# Substitutions in an antibody Fv against a bacterial TUDOR domain protein

The target was the bacterial hypervirulence associated protein TUDOR domain-containing protein.

Target sequence: MRKGDKVTWRSHGETVHGTVEQKITERTQAAGRTVAASPEEPQYKVKSDKSGREAVHKPESLRHG

Starting Fv, numbered sequentially along each chain: VH: QVQLVQSGAEVKKPGASVKVSCKASGYTSKYDYYNWMRQAPGQGLEWMGWIYIYRGSTTYADKFQGRVTFTLDTSISTAYMELSRLRSDDTAVYYCARDNGKNLPLDYWGQGTLVTVSS VL: DVVMTQSPLSLPVTLGQPASISCRSSQSLDDDDGNTYLHWYLQKPGQSPQLLIYLVSNRFSGVPDRFSGSGSGTDFTLKISRVEAEDVGVYYCMQSFLEPWTFGQGTKLEIK

All structures and binding outcomes here were predicted, and none was measured experimentally.

## Round 1: VH Asn103Tyr + VL Asp32Ser + VL Leu98Gln

In CDR-L1, VL Asp32 lay against target Ala55 and His57 and hydrogen-bonded to the Val56 backbone. VL Leu98 touched target Arg33, while VH Asn103 had no consistent partner. The variant ranked far below the starting design and could not be placed reliably, leaving the cause unresolved.

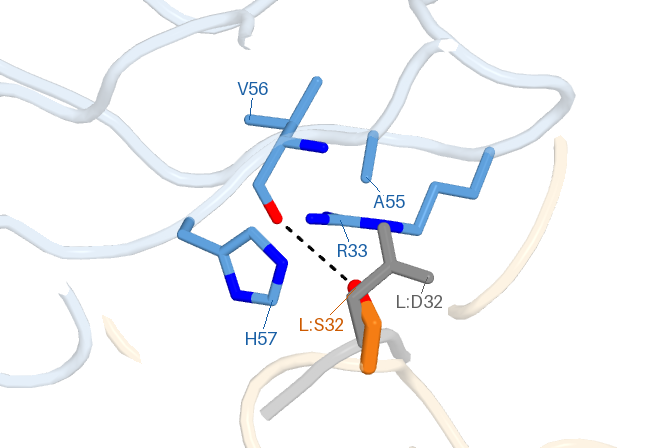
VL Asp32Ser, old side chain gray and new orange, with target Arg33, Ala55, Val56 and His57 in blue. Dashes in these pictures mark polar contacts in a single prediction; the text follows the consensus of the predictions, so the two can differ.

## Round 2: VH Tyr31Val + VL Asp32Ser + VL Asp33Pro

VH Tyr31, in CDR-H1, covered target Ser38, Pro39 and Glu40. VL Asp33, beside Asp32, hydrogen-bonded to target His57, Ser61 and the Lys58 backbone. The predicted loss was large, with no dependable binding geometry. Proline probably could not replace aspartate's hydrogen bonds, though the other substitutions may have contributed.

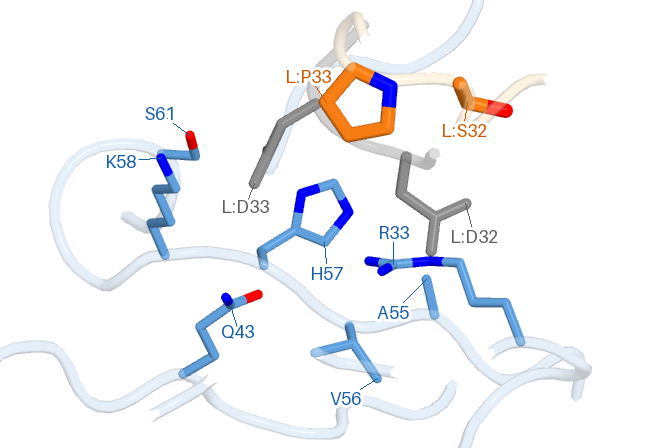
VL Asp33Pro + VL Asp32Ser near target Val56, His57, Lys58 and Ser61.

## Round 3: VH Tyr31Val + VL Phe97Gln

The same VH substitution accompanied one in CDR-L3, where VL Phe97 rested on target Arg33 and formed a backbone-to-backbone hydrogen bond with Thr34. This was a far poorer predicted binder, its orientation uncertain. Removing both aromatic rings plausibly cost too much packing surface.

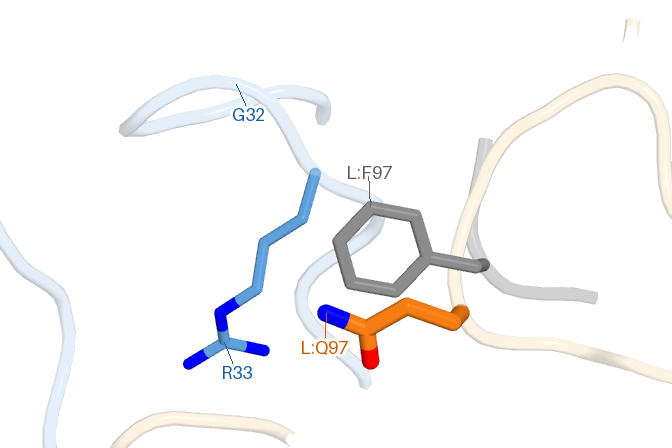
VL Phe97Gln beside target Gly32 and Arg33.

## Round 4: VH Lys102Phe + VL Phe97His + VL Glu99Asp

VH Lys102, in CDR-H3, formed a salt bridge with target Glu41. VL Glu99 hydrogen-bonded to target Gln29, and VL Phe97 met target Arg33. The variant came out far behind in the prediction. The Fv sat differently, with VH Phe102 against target Lys23 and neither new VL residue steadily engaged, suggesting that the original anchoring had been disrupted.

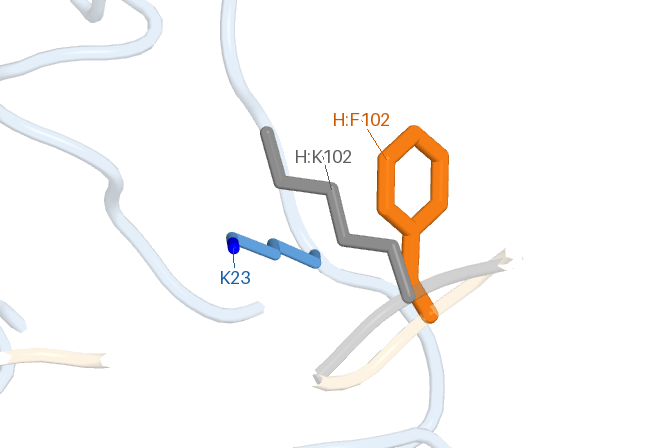
VH Lys102Phe with target Lys23, the old binder superposed on the new pose.

## Round 5: VH Lys102Arg + VL Leu98Gln

VH Lys102 had paired with target Glu41, and VL Leu98 had leaned on target Arg33. The ranking was essentially unchanged, so the starting design remained the incumbent. Arginine preserved the salt bridge, and glutamine hydrogen-bonded to the target Gly32 backbone, perhaps offsetting the lost packing. VL Leu98Gln thus seemed an unlikely sole cause of the round 1 loss.

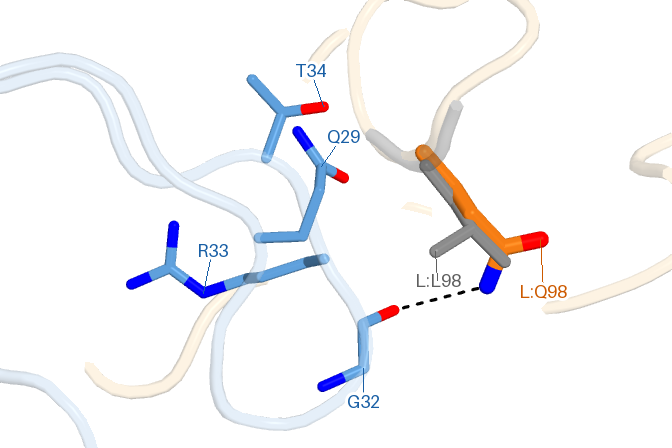
VL Leu98Gln among target Gln29, Gly32, Arg33 and Thr34.

## Round 6: VL Asn35Phe + VL Ser96Gly + VL Phe97Tyr

VL Asn35 and Ser96 only grazed target Lys58 and Thr34, respectively, while VL Phe97 lay on target Arg33. A large predicted loss followed, without a credible docking arrangement. A bulky ring near the lysine or a glycine-loosened CDR-L3 might have been responsible.

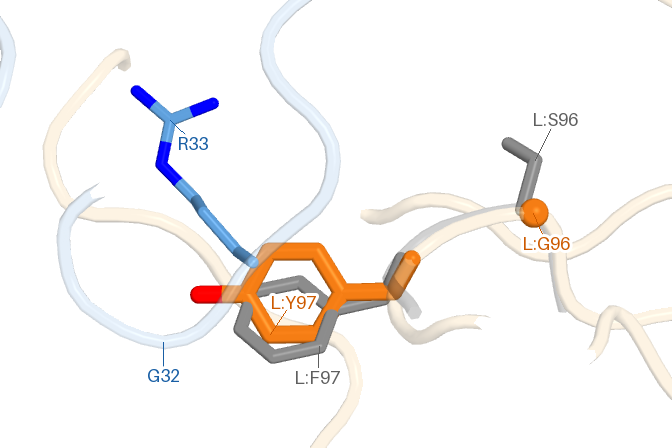
VL Phe97Tyr + VL Ser96Gly with target Gly32 and Arg33.

## Round 7: VH Lys102Trp + VL Asn35Glu

This round replaced the VH lysine paired with target Glu41 and the VL asparagine near target Lys58. The variant ranked lower. In an altered pose, tryptophan lay against target Lys23 and Thr25, and glutamate found no lasting partner. Both aromatic replacements of VH Lys102 had now accompanied a shift, hinting that its salt bridge helped orient the Fv.

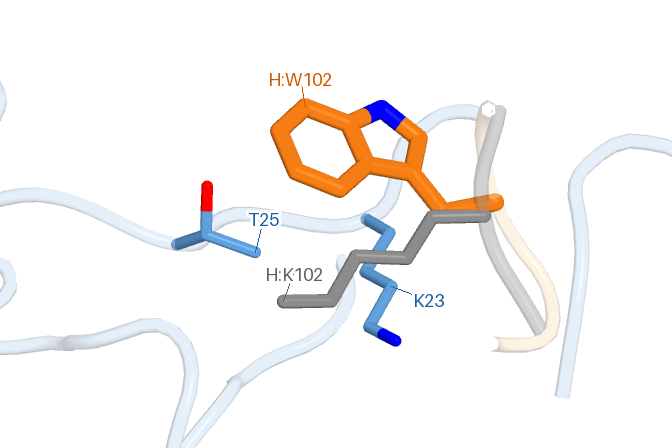
VH Lys102Trp with target Lys23 and Thr25, the old binder overlaid on the new pose.

## Round 8: VH Tyr33Gln + VL Leu98Tyr

VH Tyr33 flanked target Arg27 and hydrogen-bonded to its backbone, while VL Leu98 contacted target Arg33. The pair fell far behind in the prediction, and its placement was unreliable. Losing part of the aromatic enclosure around target Arg27 was one possible cause, crowding by the new tyrosine another.

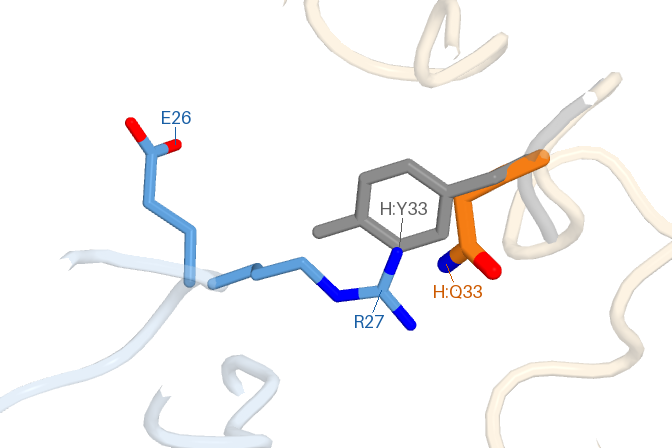
VH Tyr33Gln by target Glu26 and Arg27, the variant superposed on the earlier pose.

## Round 9: VH Asp99Gln + VL Asp31Glu

VH Asp99, in CDR-H3, made a salt bridge with target Arg27, and VL Asp31 sat against target Arg33. The result was a much poorer predicted binder with no trustworthy complex. Removing the countercharge to Arg27 probably hurt, although the longer VL side chain was not tested separately.

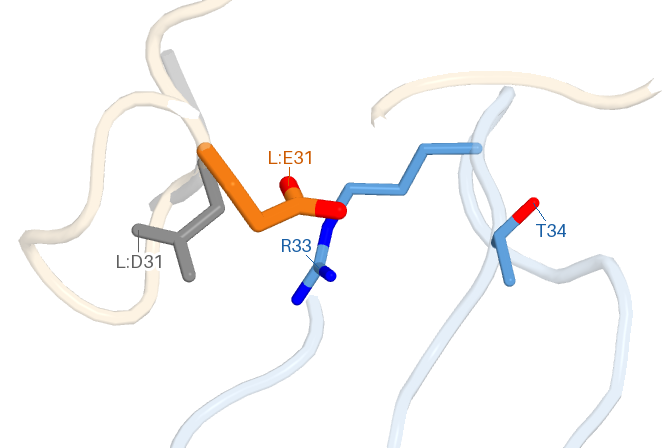
VL Asp31Glu by target Arg33 and Thr34, the variant overlaid on the earlier pose.

## Round 10: VL Asn35Asp + VL Leu98Gln + VL Glu99Leu

VL Asn35 brushed target Lys58, VL Leu98 touched target Arg33, and VL Glu99 hydrogen-bonded to target Gln29. The variant ranked higher and became the incumbent.

The aspartate formed a salt bridge with target Lys58, glutamine again reached the Gly32 backbone, and leucine kept the packing against Gln29 without the hydrogen bond. VH Tyr52 and Arg55 also settled against target Glu26, and VL Asp33 against target Lys58, while VH Tyr31 lost target Glu40. The new charge pair was an attractive explanation, but no variant isolated it.

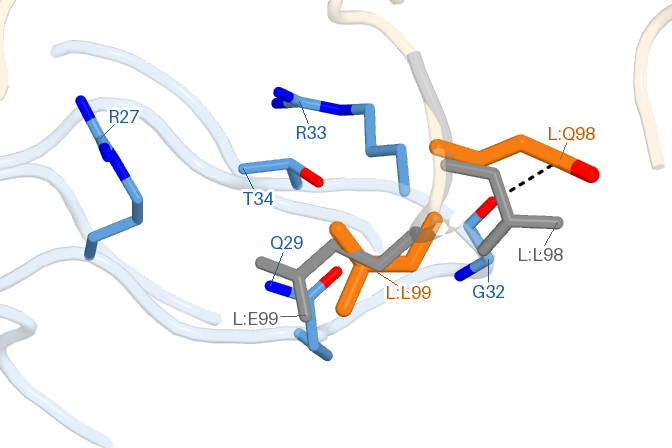
VL Glu99Leu + VL Leu98Gln with target Arg27, Gln29, Gly32 and Arg33.

## Round 11: VH Tyr52Ser + VH Arg55Tyr + VL Asp32Thr

In CDR-H2, VH Tyr52 and Arg55 both contacted target Glu26, the arginine through a salt bridge. VL Asp32 only skimmed target Ala55 and His57 in this incumbent. The predicted loss was large, and the model gave no convincing placement. Removing both packing and charge around Glu26 may have been costly.

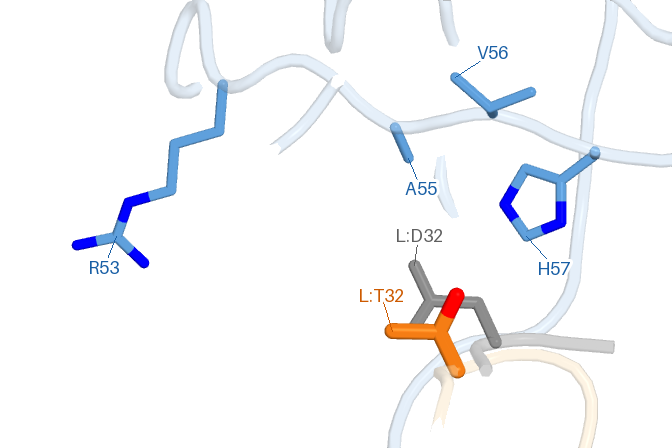
VL Asp32Thr near target Arg53, Ala55, Val56 and His57.

## Round 12: VH Ile53Val + VL Ser96Val

VH Ile53, in CDR-H2, had no persistent target contact, and VL Ser96 scarcely reached target Thr34. The pair came out ahead in the prediction and was carried forward. Neither valine gained a contact, and a salt bridge that VL Asp31 had made with target Arg33 disappeared. The contacts did not explain the gain; an effect on loop shape was conceivable.

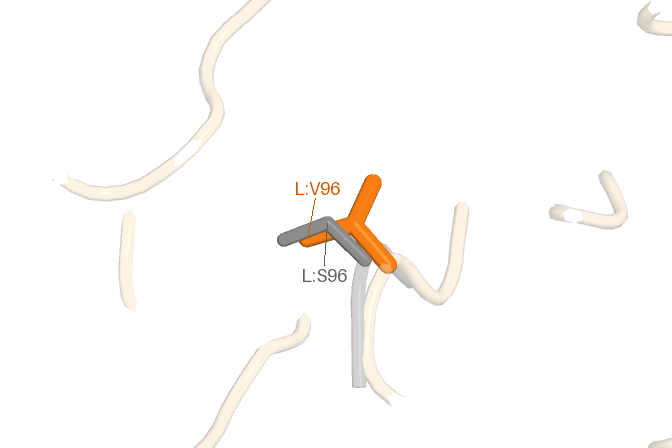
VL Ser96Val, with no target residue close enough to draw.

## Round 13: VH Tyr33Trp + VH Lys102Met + VL Gln98Leu

VH Tyr33 and VL Gln98 hydrogen-bonded to the backbones of target Arg27 and Gly32, respectively, and VH Lys102 now bridged to target Glu40 and Glu41. The variant ranked far lower. Tryptophan still lay against target Arg27, methionine spread across Ala36, Ala37, Ser38 and Glu41, and leucine made only glancing contacts. VL Asp32 also slipped off target His57. Packing apparently could not compensate for the lost hydrogen bonds and salt bridges.

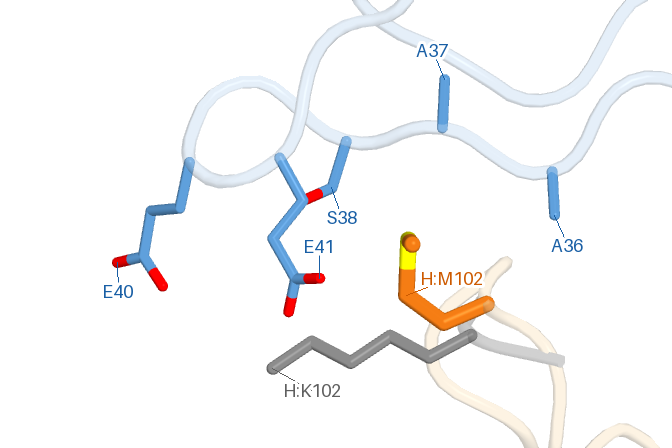
VH Lys102Met with target Ala36, Ala37, Ser38, Glu40 and Glu41.

## Round 14: VL Phe60Tyr + VL Phe97Tyr

VL Phe60, in CDR-L2, had no regular partner, whereas VL Phe97 engaged target Arg33 and Thr34. The prediction was about level, and the incumbent stayed. VL Tyr60 remained unengaged, and Tyr97 kept the packing and backbone hydrogen bond. The hydroxyl seemed tolerated, pointing toward the other substitutions in round 6, albeit on a different background.

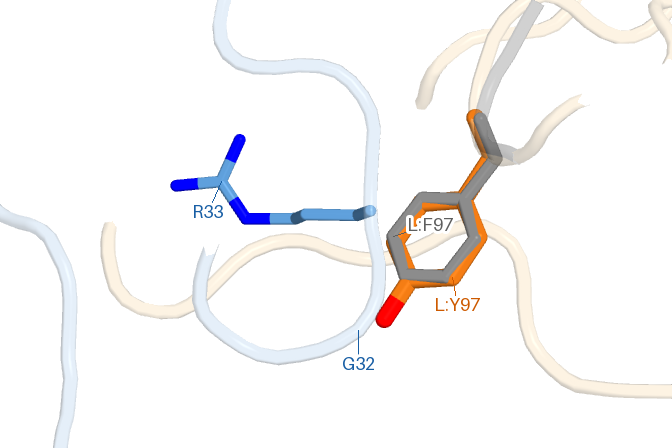
VL Phe97Tyr beside target Gly32 and Arg33.

## Round 15: VH Trp50Leu + VL Asp32Ser + VL Leu99Phe

VH Trp50 bordered target Arg27, VL Asp32 held the target strand from Ala55 to His57, and VL Leu99 touched target Gln29. This was a far poorer predicted binder, with no well-defined pose. Every replacement of VL Asp32 had accompanied a large loss, suggesting that it mattered, though it was never changed alone.

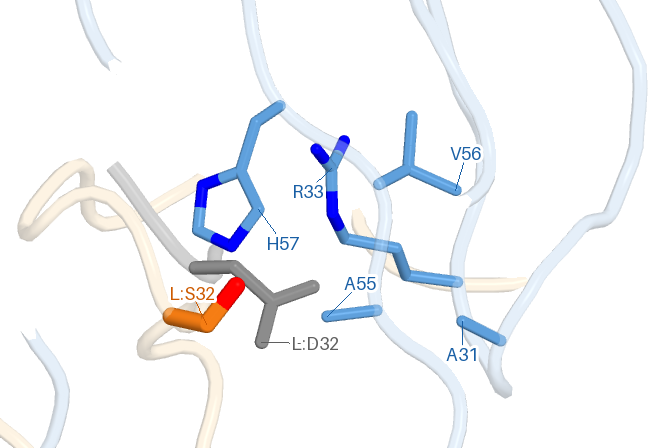
VL Asp32Ser near target Arg33, Ala55, Val56 and His57.

## The final design

The round 12 design was the best overall and ranked far higher than the start. It carried VH Ile53Val + VL Asn35Asp + VL Ser96Val + VL Leu98Gln + VL Glu99Leu, and its interface was predicted with confidence.

Final Fv: VH: QVQLVQSGAEVKKPGASVKVSCKASGYTSKYDYYNWMRQAPGQGLEWMGWIYVYRGSTTYADKFQGRVTFTLDTSISTAYMELSRLRSDDTAVYYCARDNGKNLPLDYWGQGTLVTVSS VL: DVVMTQSPLSLPVTLGQPASISCRSSQSLDDDDGDTYLHWYLQKPGQSPQLLIYLVSNRFSGVPDRFSGSGSGTDFTLKISRVEAEDVGVYYCMQVFQLPWTFGQGTKLEIK

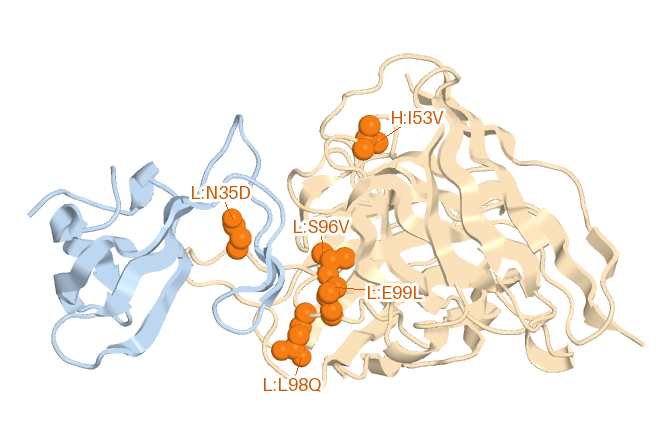
The final complex, target pale blue and binder pale orange, with side chains that differ from the start as orange spheres.

## What the predictions favored

The predictions favored complementary charges supported by aromatic packing. Target Arg27 was met by acidic VH Asp99 and the rings of VH Tyr33, VH Trp50 and VL Trp101. Target Glu26 paired with VH Arg55 beside VH Tyr52. The acidic target loop around Glu41 suited lysine or arginine at VH 102, with VH Tyr31 covering target Pro39 and Glu40.

In CDR-L1, short acidic side chains were preferred: VL Asp31 against target Arg33, VL Asp32 and Asp33 around target His57, and VL Asp35 opposite target Lys58. CDR-L3 did best with phenylalanine or tyrosine at VL 97, glutamine at 98 and leucine at 99. Valines at VH 53 and VL 96 were favored as a pair, for unclear reasons.

The predictions argued against uncharged residues at VH 102, removing interface aromatics, and replacing the contacting aspartates. Because substitutions always came in groups, these preferences were firmer for combinations than for single positions.